User: Two sequences to work from.
Target, Protein MucA from Cyanophyceae (possibly one domain of it): MHASDAGCVTHLSSGDPGSPPEATGPAVIDLQRLLVPDPRGCLLLRVAGESMRDAGIHHGDLLIVDRRLEPRPGLVVVALLEEGFTVKRLAGRGARLWLEAAHPAYPALPLPPDRAVRIWGVATHVVHPC
Starting binder, a 63-residue minibinder: MESFIEEFDKAIEKYEEFLKNDGKVENEGEFIIEAGDQRITVEYWVDDYGDPWLMITVEKIKR

Co-folded model of the target and the binder:
């Protein structure tokens, strides 16, 4: 028994649901709720390519994308281009915006107002095996 | 031939209709769109707990 003895019995009236009998903390970590607090506002994206490698995002990774978050410079975003989806870091200076890869072989992509680009959402988590 | 953006917007319109119907199973869907060197699969469903999901899978196709 490696857990603390405090609160070893689940509190029936006001305790956390699903608490284990031997601990005062949560009984189960709900990874889905930790990563995806609201499924209606989020989506899952399976990544292709290596343009974000130096940000720790690799081919085949699963991204958690939140459509409710406002895109701001510094955030990793999912954008719709005429050529398909892209995952990039949003960057900006004043009114000028562009998308940056996290890989030296990929150039920045300017976002002028007349380009058919839509920022779909903000990537909040990446899941991949070590 | 429609652009990727137009095809994707159609898929999302269906997903948004699916959400308005509380994610009933009979409305779940799958759309496959090719754009440039990508194949994009858009899928939506409701899980056993009643939560709706939108999954987008991007694959590179050989060119």
């Amino acid at each position: 028994m490696h857990a603390s003895d405090a609160g070893c019995v689940t509190h029936l009236s006001s305790g956390d649901p699903g608490s284990p009998p031997e601990a005062t903390g949560p009984a189960v970590i709900d990874l889905q709720r930790l990563l995806v607090p609201d499924p209606r506002g989020c989506l899952l994206l399976r990544v292709a390519g290596e343009s974000m490698r130096d940000a720790g995002i690799h081919h085949g990774d699963l991204l958690i994308v939140d459509r409710r978050l406002e895109p701001r410079p510094g955030l990793v975003v999912v954008a719709l281009l005429e050529e398909g989806f892209t995952v990039k870091r949003l960057a900006g200076r004043g009114a000028r915006l562009w998308l940056e890869a996290a890989h030296p072989a990929y150039p920045a992509l300017p976002l002028p107002p007349d380009r058919a680009v839509r920022i779909w959402g903000v990537a909040t988590h990446v899941v991949h095996p070590c | 031939m429609e652009s990727f953006i137009e095809e994707f917007d159609k898929a999302i319109e269906k997903y948004e209709e699916f959400l308005k119907n509380d994610g009933k199973v009979e409305n779940e869907g799958e759309f496959i769109i090719e754009a440039g060197d990508q194949r994009i699969t858009v899928e939506y469903w409701v899980d056993d707990y009643g939560d709706p999901w939108l999954m987008i899978t991007v694959e590179k196709i050989k060119r």
Where on the target does the binder sit, and what holds it there?

Model: It covers a surface built mostly from the target's strands, with both greasy and positively charged patches. In the binder's helix 1, F4, I5, F8 and I12 rest against a greasy area that includes the target's L80, L81, F85 and W120, while D9 and E16 form salt bridges with the target's R118 and R67. In strand 2, Q38 hydrogen-bonds through its side chain to the backbone of the target's F85. Strand 3 runs along the target's L43, L44, L45 and R46, pairing backbone to backbone, with W53 and L54 pointing side chains at the target. The structures and the shifts in binding are all computed, by a model that scores predicted interfaces, and none of it is measured.

User: The first step is F4I, near the start of helix 1. Does it reduce how well the binder holds onto the target?

Model: No, the predicted hold is about unchanged, so the template stays as it was. F4 lies against the target's L80, G84 and F85. I4 keeps L80, lets go of the other two and touches E82 instead. One greasy side chain replaces another, which probably explains why so little changes.

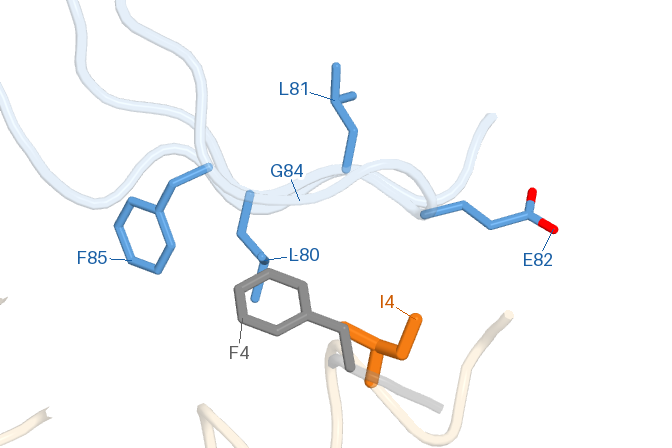
F4I in close-up, with the old side chain in gray, the new one in orange and the target's L80, L81, E82, G84 and F85 in blue. Only one of the repeated predictions is pictured each time, with dashes for its possible hydrogen bonds; only those that persist from model to model count as bonds in the text.

User: Next is A11V, in the middle of helix 1. What's it likely to do to binding?

Model: Likely enhance it, according to the model, and V11 enters the template. The contacts don't say why: neither A11 nor V11 has a lasting contact with the target. The gain is a prediction without a visible cause at the interface.

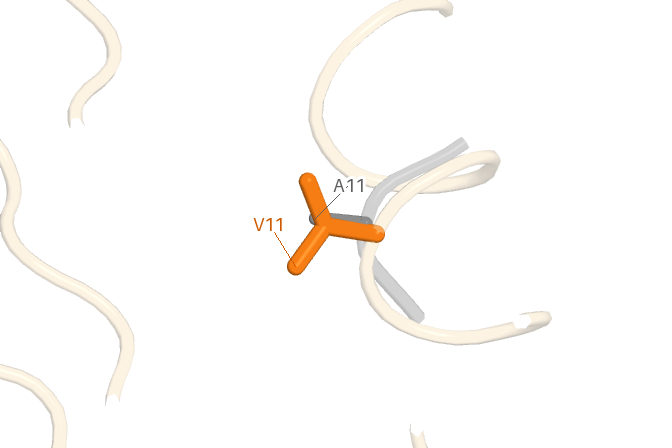
A11V in close-up, with no target residue near enough to be drawn.

User: Then D47T, in strand 2. Which direction does the affinity for the target move?

Model: Nowhere, by prediction; it stays put, and D47 remains in the template. Neither the aspartate nor the threonine makes a dependable contact with the target. Swapping a charged side chain for a smaller polar one probably matters little at a spot the target hardly feels.

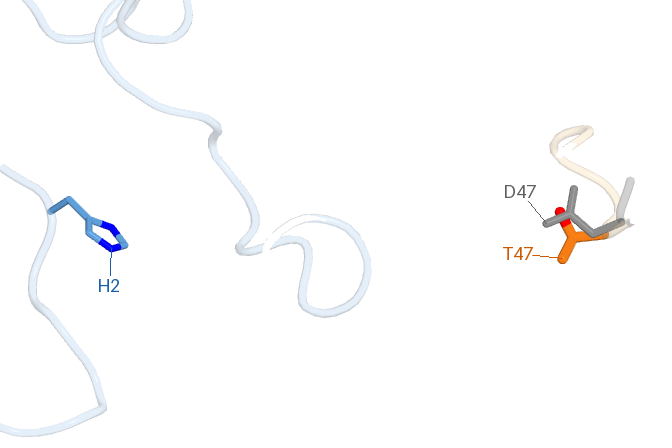
D47T in close-up, with the target's H2 drawn.

User: Classify the F8L variant, back in helix 1, as affinity-enhancing, affinity-reducing or neutral toward the target.

Model: Neutral, as modelled, so F8 stays. The phenylalanine sits against the target's L80, F85 and W120, and the leucine meets the same three residues. The likely reason is that this patch asks for a greasy side chain, and leucine supplies one without the aromatic ring.

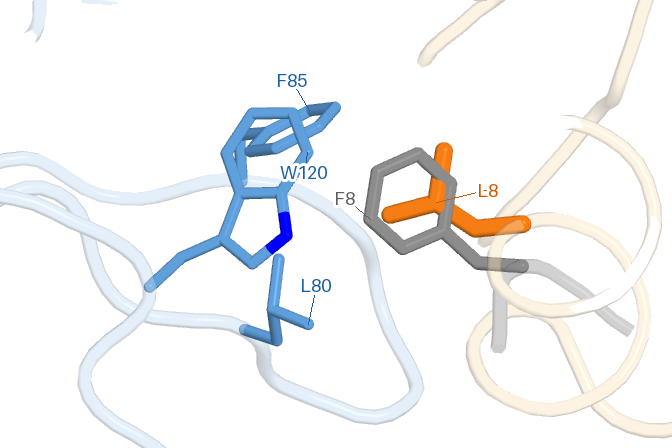
F8L in close-up, with the target's L80, F85 and W120 drawn.

User: The next step pairs F4V in helix 1 with G23A in a loop. Does the pair reduce how well the binder holds onto the target?

Model: No, the hold is predicted to become firmer, and both substitutions join the template. F4 leans on the target's L80, G84 and F85. V4 is placed differently: it rests against the target's E82, and its backbone hydrogen-bonds to that residue. Position 23 has no firm contact with the target before or after. The new bond may help, but the two changes came together, so neither can be given the credit.

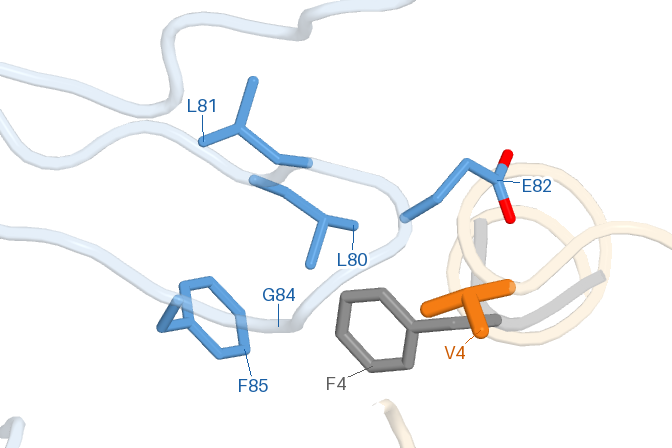
F4V in close-up, with the target's L80, L81, E82, G84 and F85 drawn.

User: Now Q38L in strand 2 together with D51R in strand 3. What are they likely to do to binding?

Model: Likely diminish it, and by a large margin in the model; the template keeps Q38 and D51. Q38's side chain hydrogen-bonds to the backbone of the target's F85. L38 still touches F85, and M52 as well, but cannot make that bond. D51 hydrogen-bonds to the target's Q32 and rests on P39. R51 keeps a bond to Q32 and gains a salt bridge with the target's D30, yet brings its positive charge close to the target's R33. The lost bond and the like charges are both plausible causes, and this step can't separate them.

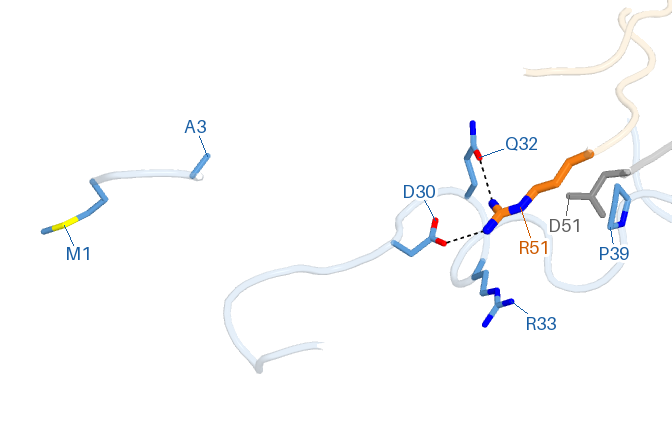
D51R in close-up, with the target's M1, A3, D30, Q32, R33 and P39 drawn.

User: T57D comes next, in strand 3. Which direction does the affinity for the target move?

Model: Upward, by prediction, and D57 is carried forward. In the template, T57 only grazes the target's R46. D57 lies against R46 and forms a salt bridge with it. Since this is a single substitution, the likely reason is simple: a negative side chain now faces a positive one.

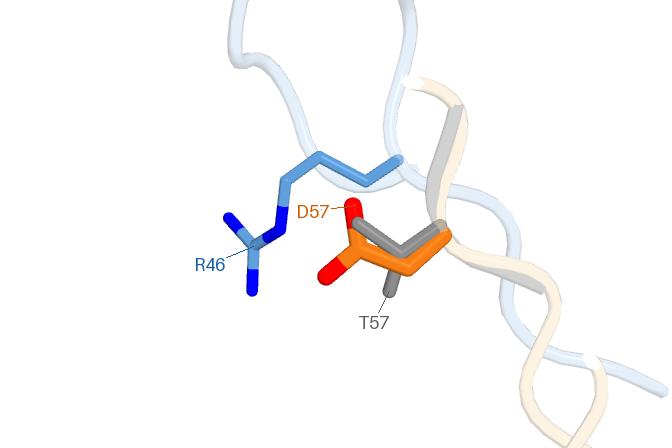
T57D in close-up, with the target's R46 drawn.

User: Classify the variant with Y15M in helix 1 and Q38W in strand 2 as affinity-enhancing, affinity-reducing or neutral toward the target.

Model: Strongly affinity-reducing, in the model's estimate, so neither is kept. Y15 has only light contact with the target's P39 and R67, and M15 turns to W120 instead. W38 still touches the target's G84 but gives up F85, including the hydrogen bond to its backbone. Nearby, F8 loses W120 and I40 loses F85. A bulky ring in place of Q38 may disturb its neighbours, though the paired change at Y15 leaves that uncertain.

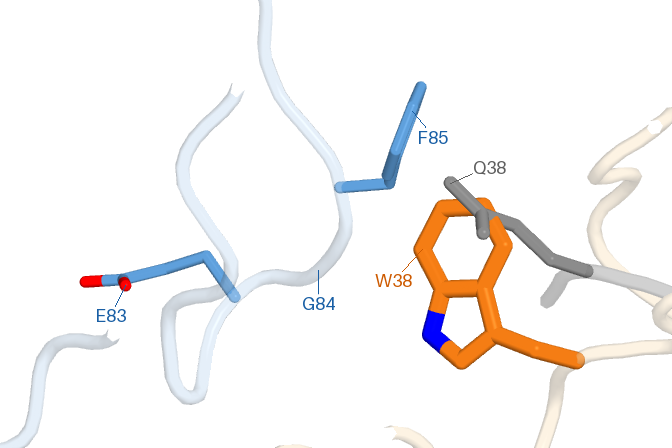
Q38W in close-up, with the old binder laid onto the new pose and the target's E83, G84 and F85 drawn.

User: Next is S3P, in the loop just before helix 1. Does it reduce how well the binder holds onto the target?

Model: Yes, the hold is predicted to be reduced, and S3 stays in the template. S3 hydrogen-bonds to the target's E82, while P3 merely brushes it. Proline's side chain has no polar group to offer, so the likely cost is a polar contact lost with nothing solid in its place.

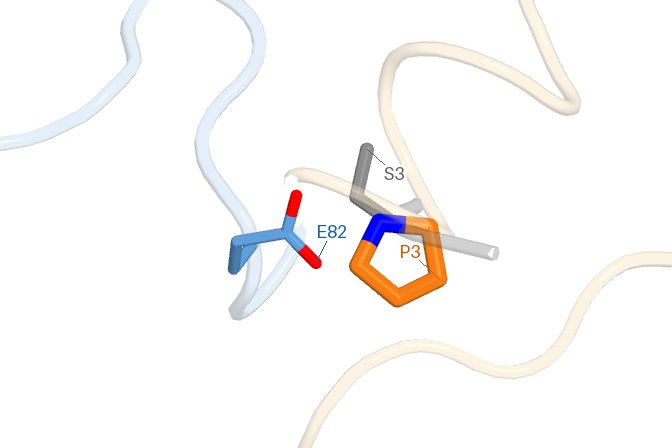
S3P in close-up, with the target's E82 drawn.

User: Then S3N, at that same loop position, along with Q38N in strand 2. What are they likely to do to binding?

Model: Likely diminish it, with a large predicted drop, so the template is unchanged. N3 loses S3's hydrogen bond to the target's E82 and finds no stable contact. N38 loses the bond to the backbone of F85 and only skims the target's E83. Asparagine carries the same amide group as glutamine on a shorter side chain, so it may simply fall short. How much of the drop belongs to each position is not clear.

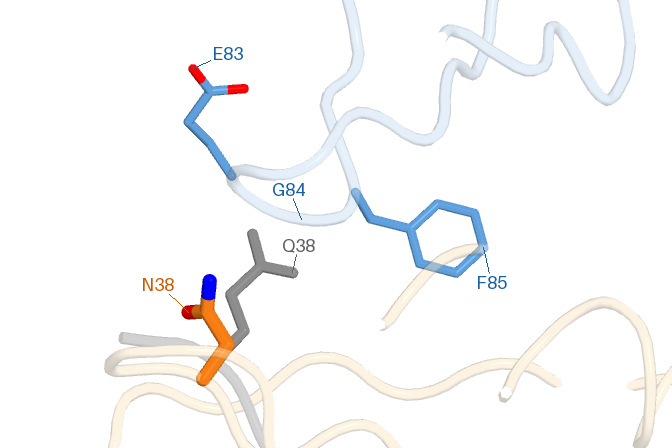
Q38N in close-up, with the target's E83, G84 and F85 drawn.

User: Now L19R, toward the end of helix 1, with D51I in strand 3. Which direction does the affinity for the target move?

Model: Downward, by prediction, and both positions keep their template residues. L19's backbone hydrogen-bonds to the target's R40; with R19 that bond is gone, though the side chain rests against R40. D51 forms a salt bridge with the target's R33 and touches P39, whereas I51 keeps only P39. An uncharged side chain can't pair with R33, which is a likely part of the loss, but L19R may share in it.

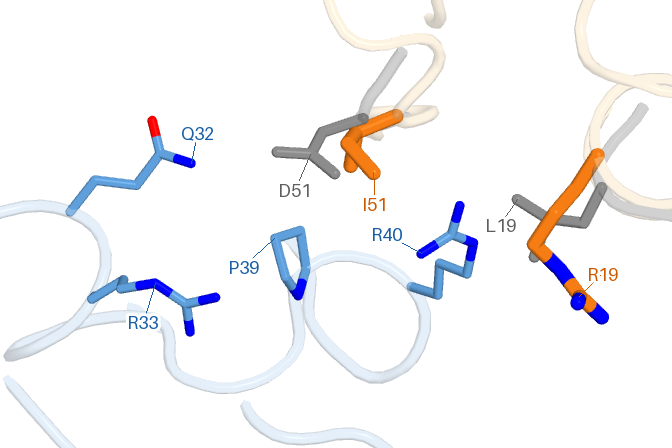
D51I and L19R in close-up, with the target's Q32, R33, P39 and R40 drawn.

User: Classify the variant with A35S in strand 1 and L54A in strand 3 as affinity-enhancing, affinity-reducing or neutral toward the target.

Model: Affinity-reducing by a wide predicted margin, so the template holds. A35 lightly touches the target's E82, E83 and G84, and S35 lightly touches E82 alone. L54 presses its side chain on the target's L43 and pairs through its backbone with L44; A54 keeps the pairing but no longer reaches L43. Alanine's small size probably leaves greasy contact unmade, although A35S was changed at the same time.

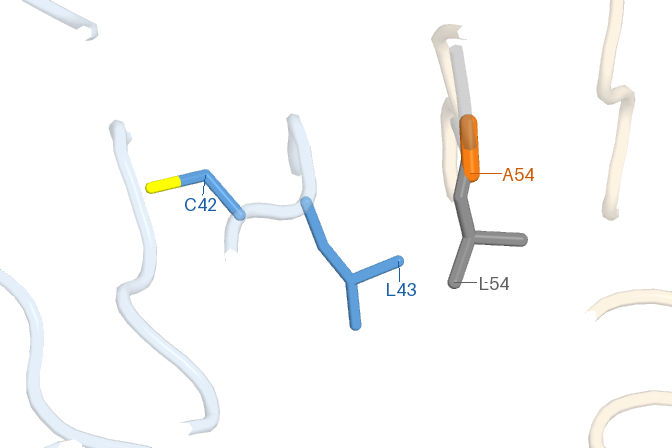
L54A in close-up, with the target's C42 and L43 drawn.

User: The next step joins A35G in strand 1 to Q38R in strand 2. Does it reduce how well the binder holds onto the target?

Model: Yes, the hold is expected to be much reduced, and neither change is carried forward. G35 gives up A35's faint contacts with the target. R38 loses G84, F85 and the hydrogen bond to F85's backbone, and just grazes the target's E83. That missing bond is a reasonable suspect, but the pair can't be untangled here.

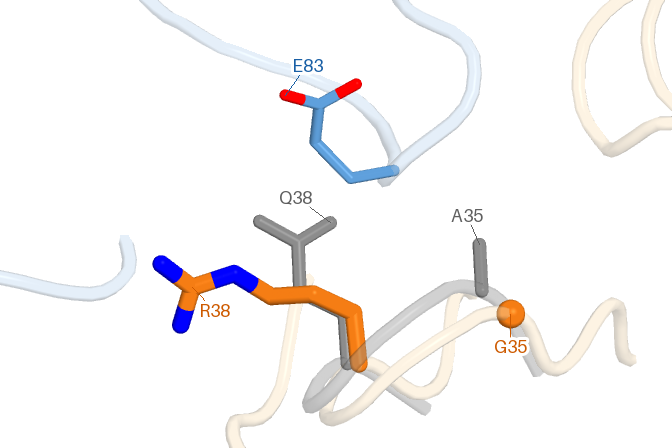
Q38R and A35G in close-up, with the old binder laid onto the new pose and the target's E83 drawn.

User: L54V is next, on its own in strand 3. What's it likely to do to binding?

Model: Likely diminish it, and the predicted loss is large for so modest a change; L54 stays. V54 still touches the target's L43 and still pairs through its backbone with L44, so its own contacts don't explain the result. Elsewhere, V4 loses its backbone hydrogen bond to the target's E82, and V58 loses its backbone pairing with R46. Valine is smaller than leucine and may fill the space by L43 less well, but that is only an inference.

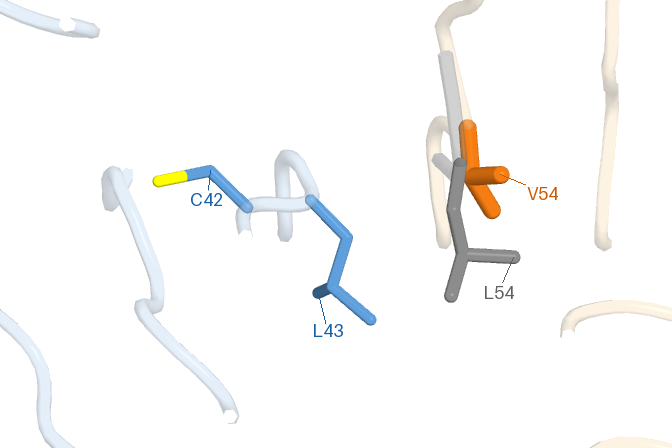
L54V in close-up, with the target's C42 and L43 drawn.

User: Now I40L in strand 2 with P52R in strand 3. Which direction does the affinity for the target move?

Model: Downward, and far, by prediction, so I40 and P52 remain. L40 touches the target's F85 just as I40 does. P52 rests on the target's R40, while R52 has no secure contact. Arginine shares R40's positive charge, which may be why it doesn't settle there. Still, the substitutions were made together, and the S3 and V4 hydrogen bonds to E82 are lost too.

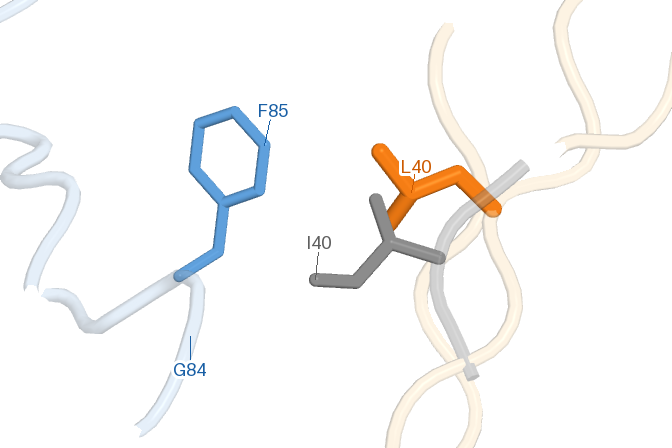
I40L in close-up, with the target's G84 and F85 drawn.

User: Classify the variant with Y49R in a loop and L54W in strand 3 as affinity-enhancing, affinity-reducing or neutral toward the target.

Model: Affinity-reducing, again by a large predicted margin, and the template is unchanged. Y49 has no stable contact with the target. R49 forms a salt bridge with the target's D30 but also sits near R33, a like charge. W54 keeps L54's contact with L43 and its backbone pairing with L44. The contacts therefore don't settle the cause; tryptophan's bulk and the charge near R33 are both candidates.

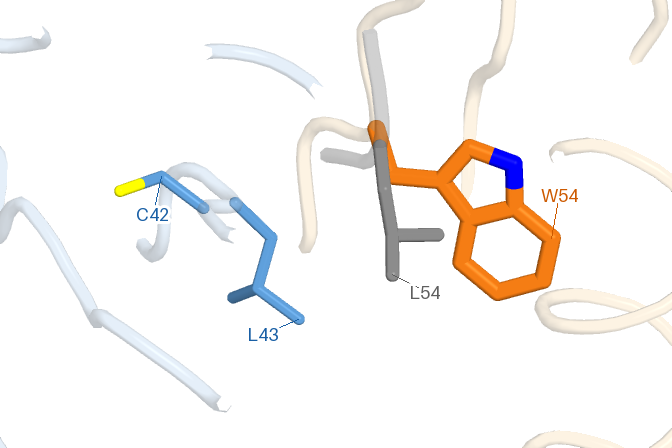
L54W in close-up, with the target's C42 and L43 drawn.

User: Next come S3T, ahead of helix 1, and N27D in a loop. Do they reduce how well the binder holds onto the target?

Model: No, the hold is predicted to become firmer, and both enter the template. T3 gives up S3's hydrogen bond to the target's E82 but rests against that residue instead. Position 27 has no lasting contact with the target in either form. Threonine's extra methyl group may help it lie against E82, but N27D came along with it, so the gain belongs to the pair.

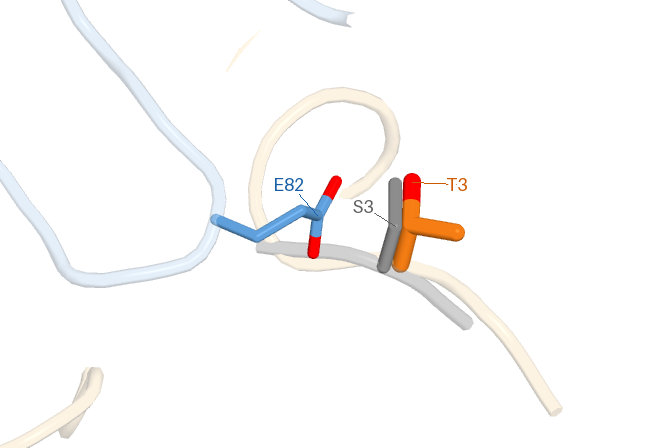
S3T in close-up, with the target's E82 drawn.

User: And Q38K, alone in strand 2. What's it likely to do to binding?

Model: Likely diminish it, with a large predicted loss, so Q38 stays. Q38 touches the target's G84 and hydrogen-bonds to the backbone of F85. K38 only skims F85 and makes no such bond. As a single substitution, this ties the loss to position 38 itself, and the missing hydrogen bond is the likeliest reason.

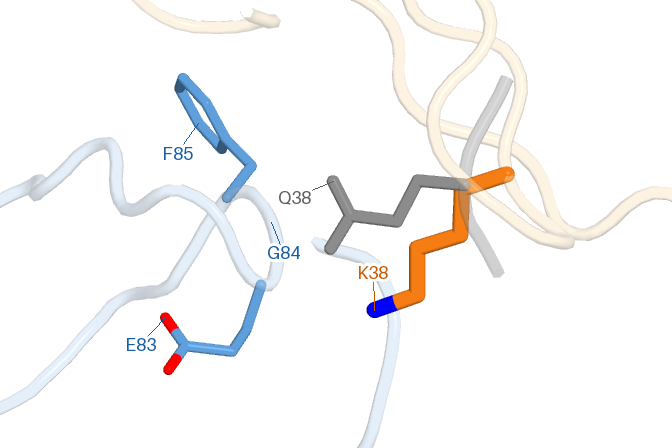
Q38K in close-up, with the target's E83, G84 and F85 drawn.

User: Which design stands at the end?

Model: The template after S3T and N27D is the overall best, and it is predicted to bind far better than the start. It carries S3T, F4V, A11V, G23A, N27D and T57D.
Final binder: METVIEEFDKVIEKYEEFLKNDAKVEDEGEFIIEAGDQRITVEYWVDDYGDPWLMIDVEKIKR

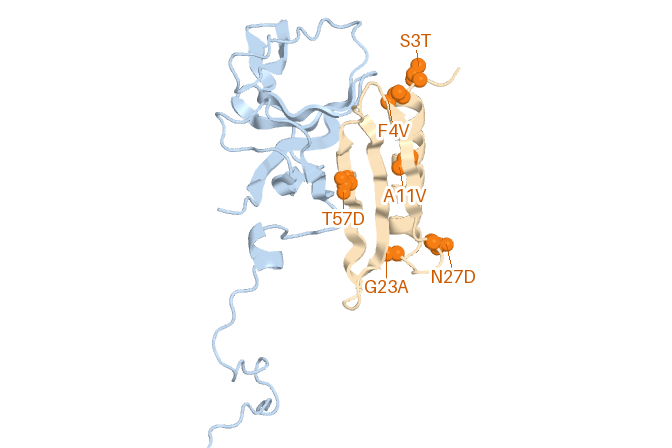
The whole final complex, with the target in pale blue, the binder in pale orange and the side chains that differ from the start as orange spheres.

User: So what does this target want from a binder?

Model: The predictions favor three things: a greasy helix face, an exact fit at two strand positions, and negative charge opposite the target's arginines.

On helix 1, positions 4, 5, 8 and 12 carry the greasy contacts, and there is some freedom in them. F4I and F8L change little, and F4V is part of an improved pair. Position 3, just ahead of the helix, does best with a small side chain that keeps firm contact with the target's E82: threonine is in an improved pair, while proline alone is worse.

Q38 is the least forgiving position tested. Leucine, tryptophan, asparagine, arginine and lysine all come with large predicted losses, and none keeps the hydrogen bond to F85's backbone. Only lysine was tried alone, so it is the cleanest evidence. L54, facing the target's L43, is nearly as strict: valine alone costs a lot, and alanine and tryptophan do badly in pairs.

For charge, D57 opposite the target's R46 is the clearest gain. D9 and E16 pair with R118 and R67 in the final model, though neither was varied. Keeping D51 near Q32 and R33 looks wise, since arginine and isoleucine there both sit in weakened pairs. Extra positive charge near R33 or R40 is best avoided, with the caution that it was only ever tried alongside other changes.

Finally, A11V is predicted to help without touching the target, so contacts alone don't account for every gain.